Student: Which surface of the target does this antibody Fv cover? The target is a DUF1488 domain-containing protein from Cupriavidus.

Target sequence: MSTAFLIFNPAPSEDGEQIGFSIAANGEDRSGFVSRSALDELAQGQIGSHLDIFERNLDRIQEVALQKWSEDPSLNPLMLGDHDF

Starting Fv: VH: QVQLVQSGAEVKETGESLNISCKVSGNDENEFFVSWVRQMPGNGLEWMGRIILLVSNTNYRPSFQGHVTISADKSTSTAYLQWRSLKASDTAMYYCARILPWLIIWLGNPDDYNIWGQGTMVTVSS VL: EIVMTQSPLTLPVTPGAPASISCRSSQSLLSGGGRNYLDWYLQKPGQSPQLLIYLASNRASGVPDRFSGSGSGTDFTLKISRVEAEDVGVYYCMQTLSTSDFGQGTRLEIK

The predicted pose of the binder on its target:
Amino acid sequence: MSTAFLIFNPAPSEDGEQIGFSIAANGEDRSGFVSRSALDELAQGQIGSHLDIFERNLDRIQEVALQKWSEDPSLNPLMLGDHDF
Amino acid sequence: QVQLVQSGAEVKETGESLNISCKVSGNDENEFFVSWVRQMPGNGLEWMGRIILLVSNTNYRPSFQGHVTISADKSTSTAYLQWRSLKASDTAMYYCARILPWLIIWLGNPDDYNIWGQGTMVTVSS
Amino acid sequence: EIVMTQSPLTLPVTPGAPASISCRSSQSLLSGGGRNYLDWYLQKPGQSPQLLIYLASNRASGVPDRFSGSGSGTDFTLKISRVEAEDVGVYYCMQTLSTSDFGQGTRLEIK
């Protein structure tokens, strides 16, 4: 178990195509994004905005983000597409 | 073991400002968040909001947004609940607590989230 | 904001008898990770709340086996197999899927 890996501050990206978020890990701050296609995959018929979908699936998003980060800690921003889920 | 230690009881008048505190003490590998919970006399528990201390990120229940301010001092591991102008309806017991179980996966032991402060009684008279 | 509705609001129980408290949420608490973000708390008279059950069905450390939680999605139940005098207090369900919301509380009383 290393230092904390924390996702926070989710918000729609400026172009509306993604949900952007901040990552605090190992004393460093980074950015991450979840694509629209990944959010549509996560939704599986759930009703709500992409931000609502993000929040209801935050535990899954954190699992995926941590795994991808662990495989390549140099990633910044951390991009999560539908293939990551 | 982590403990949440709150500042002492307060007796205030309407219109006054107030800042109450919640210090996270002990060996806190999970120093990330504090929620504030209100309990009005004879009533149930109401979640007010939380702050993630590590990054000073806050979320509020909408009914409390703009009425109170939740903040933290990371260097002293202390969270704060602040009023600019108290109302008589602010008379209540206020608890700080660690309530964020979705973090269990990253933070390990769920017992680190069964931690409540002793409460701070705030009495506001007109 | 998720509305949490408990029933009953007052539960008089004879010592040694079982008790059951229902909690319903206005939205599903089942996450994409397959977890139900529903906790149960007990507030004994004059004390801070204490966690009994987390993630719908897991007993917190030190909580006696007579307490159990069950349910998924929008319907959850706390059961006490044999009520003891020390169990008196107010029981709250709370969702933690997004922000947090408490139910109104169920006052357990010895009759």
């Amino acid at each position: 178990m290393s230092t904390a890996f924390l996702i926070f501050n989710p918000a729609p990206s400026e172009d509306g195509e993604q949900i952007g978020f901040s990552i605090a890990a190992n004393g460093e701050d980074r950015s991450g994004f979840v694509s629209r296609s990944a959010l549509d995959e996560l939704a599986q018929g759930q009703i709500g905005s992409h931000l609502d979908i993000f929040e209801r699936n935050l535990d899954r998003i954190q699992e995926v983000a941590l795994q991808k980060w662990s495989e390549d800690p140099s990633l910044n921003p951390l991009m999560l597409g539908d293939h990551d889920f | 073991q982590v403990q949440l230690v709150q500042s002492g009881a307060e007796v205030k008048e309407t219109g006054e400002s107030l800042n109450i505190s919640c210090k996270v003490s002990g060996n806190d590998e999970n120093e990330f968040f504090v929620s504030w919970v209100r309990q009005m006399p004879g009533n149930g528990l109401e979640w007010m909001g939380r702050i993630i201390l590590l990054v000073s990120n806050t979320n509020y229940r909408p009914s409390f947004q703009g009425h109170v301010t939740i903040s933290a001092d990371k260097s002293t591991s202390t969270a704060y609940l602040q009023w600019r102008s108290l109302k008589a309806s602010d008379t209540a017991m206020y608890y700080c607590a660690r309530i964020l179980p979705w973090l269990i996966i990253w933070l390990g032991n769920p017992d680190d989230y069964n931690i409540w402060g002793q409460g701070t009684m705030v009495t506001v008279s007109s | 904001e998720i509305v949490m509705t408990q029933s009953p609001l007052t539960l008089p129980v004879t010592p040694g008898a079982p008790a059951s408290i229902s909690c319903r949420s206005s939205q599903s608490l089942l996450s994409g990770g397959g977890r139900n973000y529903l906790d149960w708390y007990l507030q004994k008279p004059g004390q801070s709340p204490q966690l009994l059950i987390y993630l719908a069905s897991n007993r917190a450390s030190g909580v006696p086996d007579r307490f159990s939680g069950s349910g998924s999605g929008t319907d959850f139940t706390l059961k006490i197999s044999r009520v003891e005098a020390e169990d008196v207090g107010v029981y709250y369900c709370m969702q933690t899927l997004s922000t947090s919301d408490f139910g109104q509380g169920t006052r357990l009383e010895i009759k």

Tutor: It covers a helix bearing Arg56, Asp59, Gln62 and Glu63, and a neighboring strand bearing Leu6 and Phe8. The complexes are all models, so every binding outcome is a prediction, not a measurement. Binder residues carry H: or L: for the heavy or light chain, target residues have no prefix, and numbering is sequential along each chain. Each mutant is compared with the template, the best design so far.

Student: H:Val55 rests on Phe8, and the backbone of L:Gly33 hydrogen-bonds to Asp59. With H:V55L + L:G33R, would binding suffer?

Tutor: Yes, predicted binding suffers badly. No reliable pose emerges, so crowding by either larger side chain is only a guess.

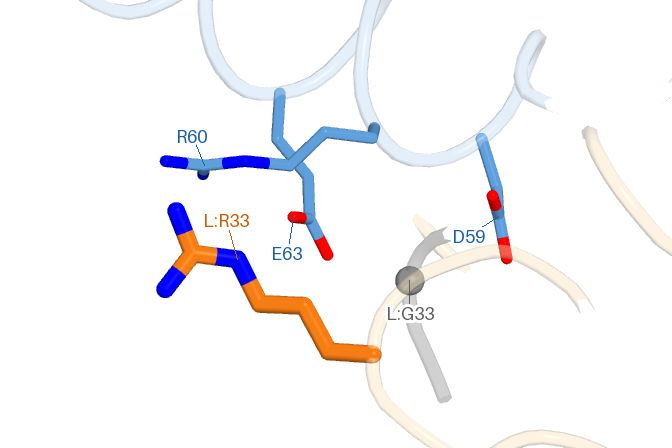
L:G33R, laid onto the template's pose near Asp59, Arg60 and Glu63, with the old side chain gray, the new one orange and target residues blue. In every panel, a dashed line is a polar contact in that particular model; only those that persist from model to model count as bonds in the text.

Student: Suppose we introduce H:I52S + L:Y37L. H:Ile52 grazes Leu6 and Phe8, while L:Tyr37 packs against Asp59 and hydrogen-bonds to it. What happens?

Tutor: Predicted binding decreases. Neither new residue holds a contact, the pose shifts, and H:Asn57 leaves Phe8. Leucine cannot supply tyrosine's hydrogen bond and serine offers little hydrophobic surface, so both may contribute.

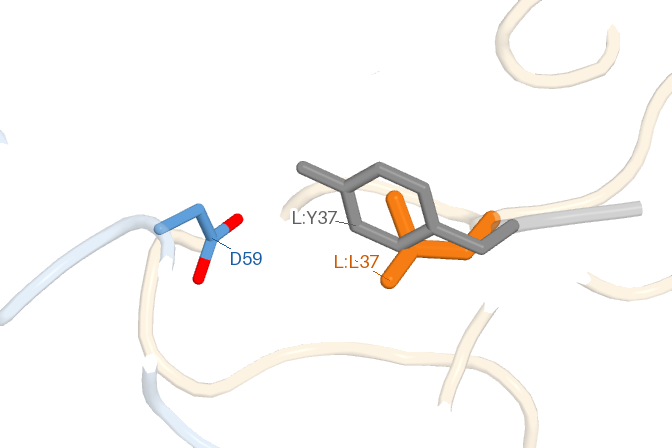
L:Y37L beside Asp59.

Student: H:Trp106 lies against Gln62 and Glu63, and L:Ser31 and L:Gly33 both hydrogen-bond to Asp59. Does H:W106F + L:S31R + L:G33Y weaken binding?

Tutor: Yes, severely, by prediction. The model finds no convincing placement. Two bulky residues may not fit around Asp59, though the lost tryptophan could also matter.

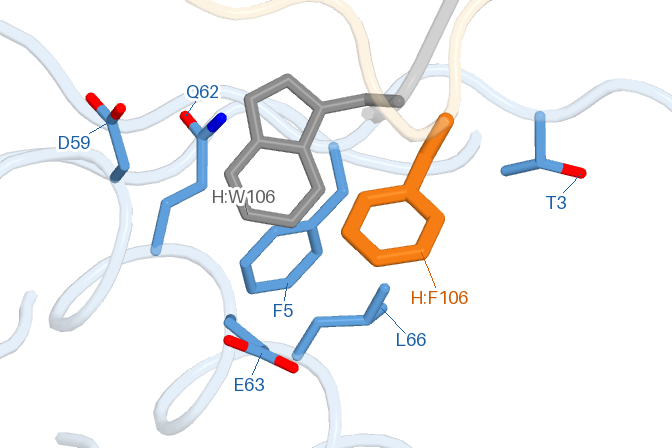
H:W106F near Phe5, Gln62, Glu63 and Leu66.

Student: Is H:V34I + H:N57D a gain in affinity? H:Val34 has no stable contact, while H:Asn57 touches Phe8 and hydrogen-bonds to Asn9.

Tutor: No, it reduces predicted affinity. In a changed pose, H:Asp57 keeps the Asn9 bond but loses Phe8, and H:Ile34 stays off the target. A charge may sit poorly beside that ring.

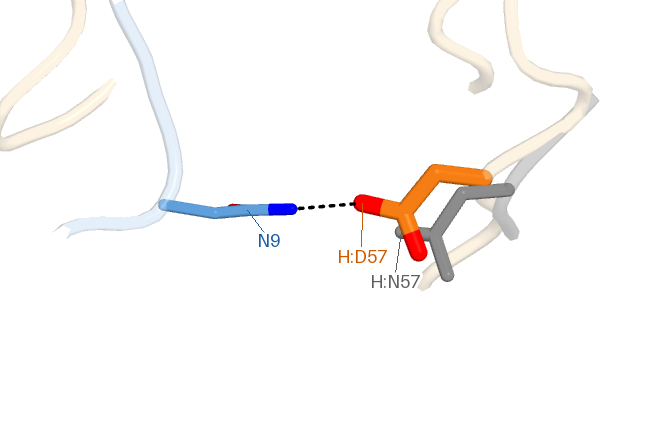
H:N57D near Asn9, with the old binder laid onto the new pose.

Student: H:Trp102 packs against Leu58 and Gln62, H:Asn57 against Phe8, and L:Tyr37 against Asp59. Would H:N57Y + H:W102K + L:Y37W hurt binding?

Tutor: No, predicted binding improves, and this becomes the template. H:Tyr57 covers Phe8 and Asn9, H:Lys102 hydrogen-bonds to the Glu55 backbone, and L:Trp37 keeps both interactions with Asp59. H:Glu31 also reaches Ala4, and H:Leu103 reaches Leu58. An aromatic ring plausibly suits Phe8, but the three replacements share the credit.

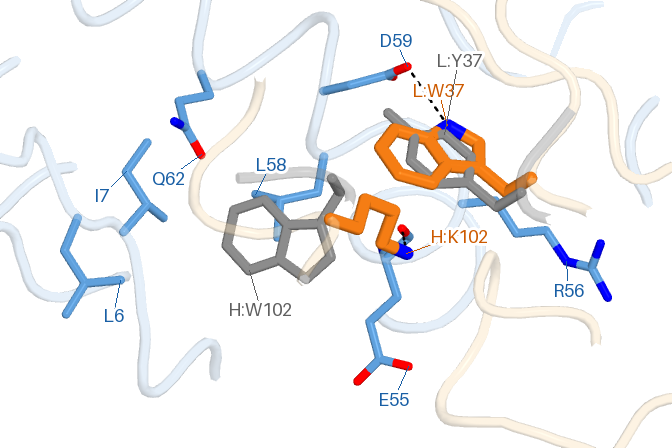
H:W102K + L:Y37W near Glu55, Leu58, Asp59 and Gln62.

Student: What happens with H:L103Y + L:S31P, given that H:Leu103 touches Leu58 and L:Ser31 bonds to Asp59?

Tutor: Predicted binding drops sharply, and the pose is uncertain. Proline removes a hydrogen-bond donor and constrains the loop, while tyrosine may be too large.

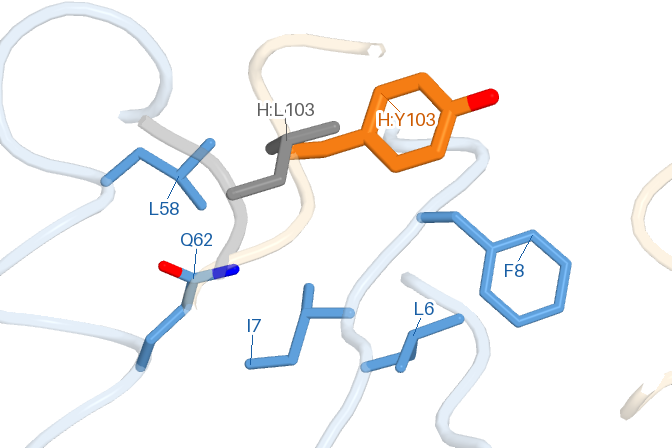
H:L103Y near Leu6, Leu58 and Gln62.

Student: H:Phe33 and H:Ile52 both rest on Leu6, and L:Gly33 has its backbone bond to Asp59. Does H:F33Y + H:I52L + L:G33S weaken binding?

Tutor: No, modeled binding looks unaffected, so the template stays. H:Tyr33 loses Leu6, and H:Leu52 only brushes Leu6 and Phe8. L:Ser33 bonds to Asp59 and touches Arg60, suggesting that a small polar residue fits there.

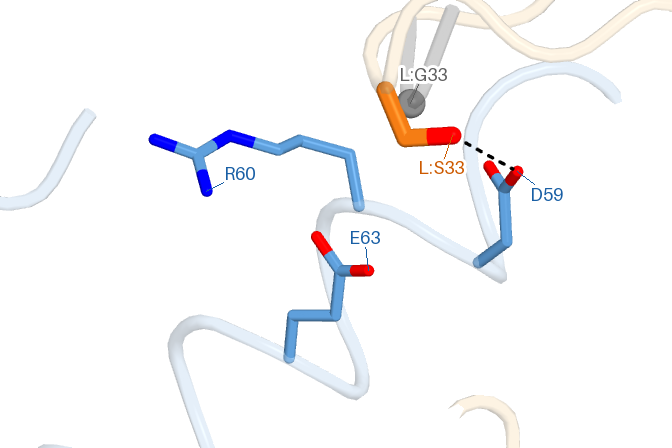
L:G33S near Asp59, Arg60 and Glu63.

Student: H:Tyr57 covers Phe8 and Asn9, and H:Gly108 has no lasting contact. Does H:Y57R + H:G108K raise affinity?

Tutor: No, predicted affinity falls steeply. H:Arg57 forms a salt bridge with Glu55 instead, H:Lys108 gains nothing, and H:Glu31 and H:Ile52 lose Ala4 and Leu6, respectively. The salt bridge apparently cannot repay the lost packing.

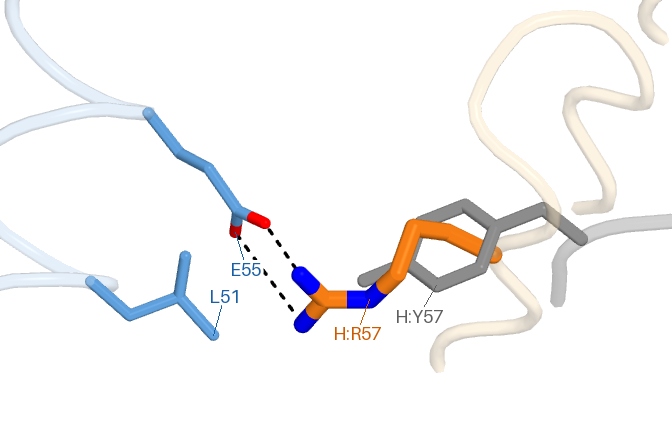
H:Y57R near Leu51 and Glu55, with the old binder laid onto the new pose.

Student: H:Ile52 sits on Leu6, while H:Leu107 holds no contact. Would H:I52L + H:L107M cost any binding?

Tutor: No, it is predicted to hold steady, and the template is kept. H:Leu52 still meets Leu6 and H:Met107 just grazes Met1, so these conservative replacements seem to change little.

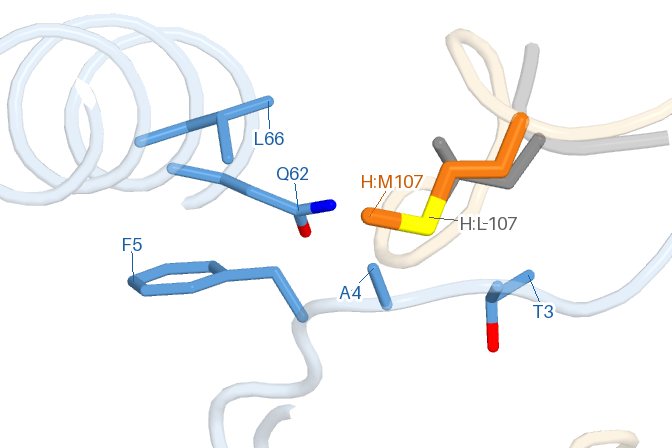
H:L107M near Phe5, Gln62 and Leu66.

Student: Take H:I105L + L:R35D + L:L97Q. H:Ile105 touches Asp59, L:Arg35 forms salt bridges with Asp59 and Glu63, and L:Leu97 lies against Arg56. What happens?

Tutor: Predicted binding decreases greatly, with no trustworthy pose. Putting aspartate beside two target acids is the likeliest cause, though it is not tested alone.

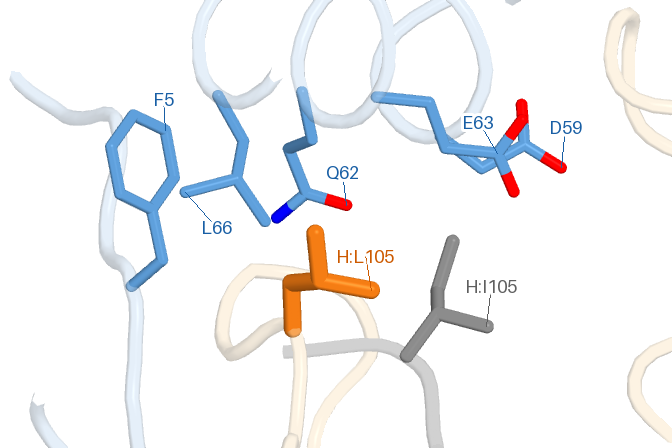
H:I105L near Asp59, Gln62 and Glu63.

Student: Does H:I52L + L:S98I weaken binding? H:Ile52 contacts Leu6, and L:Ser98 only skims Glu55.

Tutor: No, it strengthens predicted binding, giving a new template. H:Leu52 spans Leu6 and Phe8, L:Ile98 packs against Arg56, and H:Glu31 gains packing and a hydrogen bond at Ser2. Earlier mutants containing H:I52L were neutral, which points tentatively to L:Ile98, whose hydrocarbon can lie along arginine's long side chain.

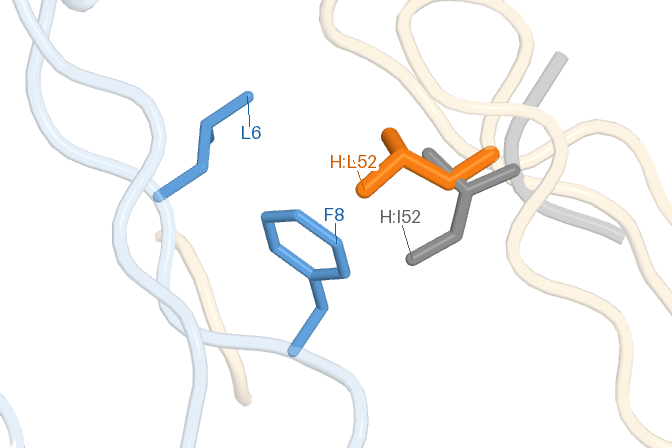
H:I52L beside Leu6 and Phe8.

Student: H:Glu29 has no firm contact, H:Leu54 brushes Leu6 and Ala24, and L:Gly33 bonds to Asp59. Is H:E29M + H:L54I + L:G33V a gain?

Tutor: No, it greatly reduces predicted affinity. H:Met29 stays clear and H:Ile54 grazes Leu6. L:Val33 presses on Asp59 and Arg60 without the hydrogen bond, while L:Trp37 loses its packing on Asp59 and H:Glu31 its packing on Ser2. Branched valine may distort a site that accepts serine.

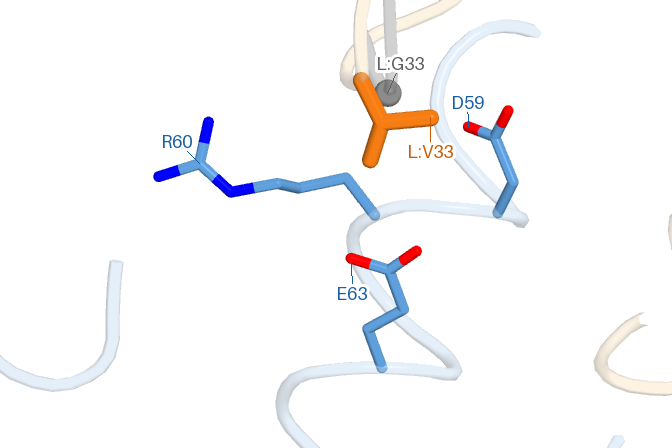
L:G33V near Asp59, Arg60 and Glu63.

Student: Would binding suffer with H:E29D + L:W37Y? H:Glu29 is off the target, and L:Trp37 packs against and bonds to Asp59.

Tutor: No, predicted binding holds steady, and the template remains. L:Tyr37 makes both interactions, H:Asp29 grazes Ser2, and H:Glu31 lets go of Ser2. Either aromatic donor seems to serve Asp59.

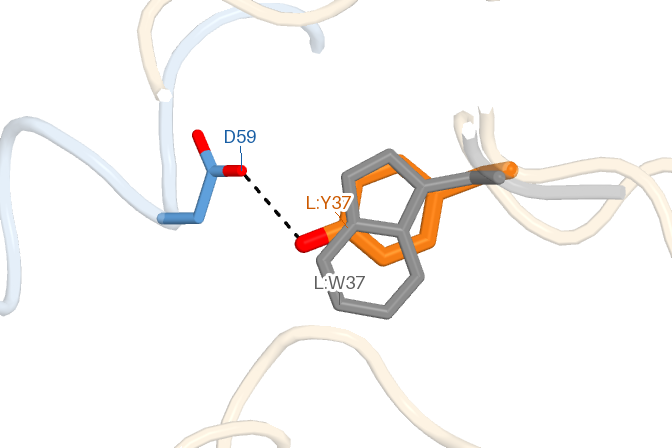
L:W37Y beside Asp59.

Student: H:Glu31 bonds to Ser2 and touches Leu6, and L:Ser31 bonds to Asp59. What does H:E31F + L:S31N do?

Tutor: Predicted binding falls a long way. H:Phe31 only skims Leu6. L:Asn31 bonds to Asp59 and the Arg56 backbone, but L:Gly33 and L:Trp37 lose their Asp59 bonds, and L:Arg35 loses Glu63. The larger asparagine may unsettle its neighbors.

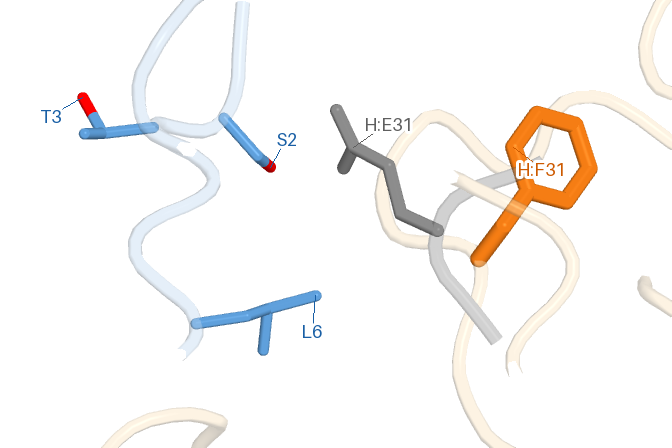
H:E31F near Ser2, Thr3 and Leu6.

Student: H:Tyr57 lies on Phe8 and Asn9, and L:Leu97 on Arg56. Does H:Y57R + L:L97E weaken binding?

Tutor: Yes, the prediction is weaker. H:Arg57 bonds to Asn9 but leaves Phe8, and L:Glu97 makes no stable contact despite complementing Arg56 in charge. Light-chain contacts with Arg56, Asn57 and Asp59 also go. New heavy-chain contacts with Thr3, Leu6 and Ala24 apparently cannot compensate.

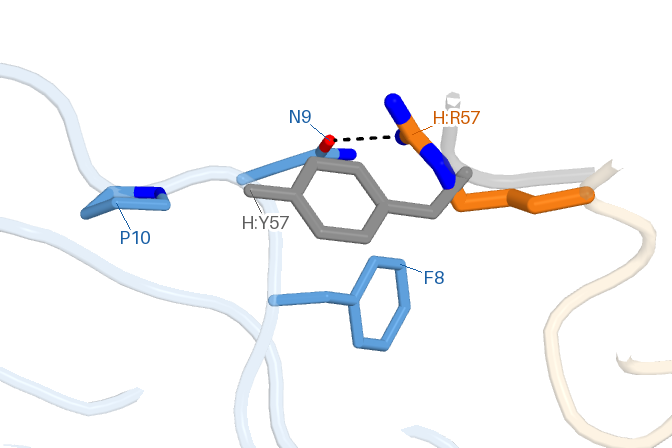
H:Y57R near Phe8, Asn9 and Pro10.

Student: Is H:L103I + L:I98K a gain? H:Leu103 touches Leu58 and has a backbone bond to Gln62, while L:Ile98 rests on Arg56.

Tutor: No, predicted affinity is about unchanged, so the template stands. H:Ile103 packs against Leu6 and Gln62. L:Lys98 adds a salt bridge with Asp52 and still lies along Arg56, which suggests its hydrocarbon stretch can stand in for isoleucine.

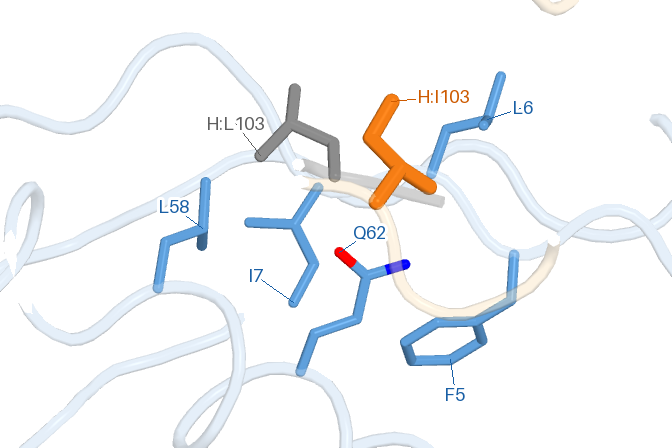
H:L103I near Leu6, Leu58 and Gln62.

Student: H:Glu31 contacts Ser2 and Leu6, while H:Ile99 has no stable contact. Would H:E31D + H:I99S hurt binding?

Tutor: No, predicted binding improves, and this becomes the template. H:Asp31 only brushes Ser2 and Leu6, and H:Ser99 stays off the target. Elsewhere, H:Tyr57 gains Pro10, H:Pro101 gains Leu6 and H:Leu103 gains Phe5. The replaced residues' own contacts do not explain the gain, so the loops may be settling differently.

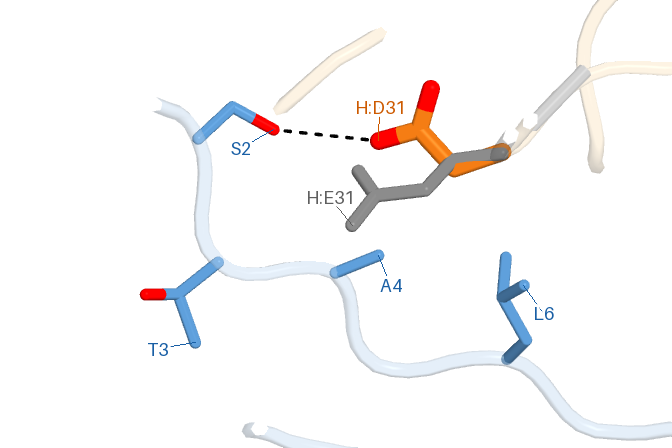
H:E31D near Ser2, Thr3, Ala4 and Leu6.

Student: Which design is best overall?

Tutor: That last mutant, which has a confidently modeled interface and is predicted to bind far better than the start. It carries H:E31D + H:I52L + H:N57Y + H:I99S + H:W102K + L:Y37W + L:S98I.

Final Fv: VH: QVQLVQSGAEVKETGESLNISCKVSGNDENDFFVSWVRQMPGNGLEWMGRILLLVSYTNYRPSFQGHVTISADKSTSTAYLQWRSLKASDTAMYYCARSLPKLIIWLGNPDDYNIWGQGTMVTVSS VL: EIVMTQSPLTLPVTPGAPASISCRSSQSLLSGGGRNWLDWYLQKPGQSPQLLIYLASNRASGVPDRFSGSGSGTDFTLKISRVEAEDVGVYYCMQTLITSDFGQGTRLEIK

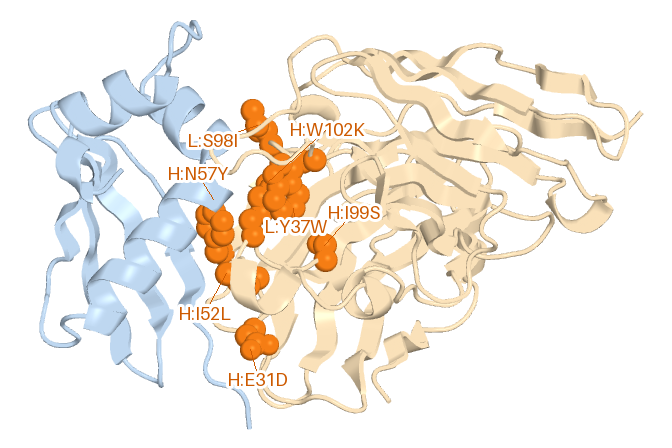
The whole final complex, with the target pale blue, the binder pale orange and side chains that differ from the start as orange spheres.

Student: So what does this target want from a binder?

Tutor: The predictions favor surrounding Asp59 with hydrogen-bond donors and a positive charge: L:Ser31, glycine or serine at L:33, L:Arg35, and tryptophan or tyrosine at L:37. Arg56 suits hydrocarbon packing from L:Leu97 and isoleucine or lysine at L:98, with hydrogen bonds from L:Gln27 and the L:Ser28 backbone.

On the strand, they favor H:Leu52, H:Val55 and aromatic H:Tyr57 around Phe8, with H:Pro101 on Leu6. Leucine at H:103 links Phe5 to Gln62 and Leu66, and isoleucine appears tolerable there.

They argue against larger or rigid residues at L:31, anything bulkier than serine at L:33, an acid at L:35, polar residues at L:97 and a charge at H:57. Every mutant combines replacements, so each of these preferences remains an inference.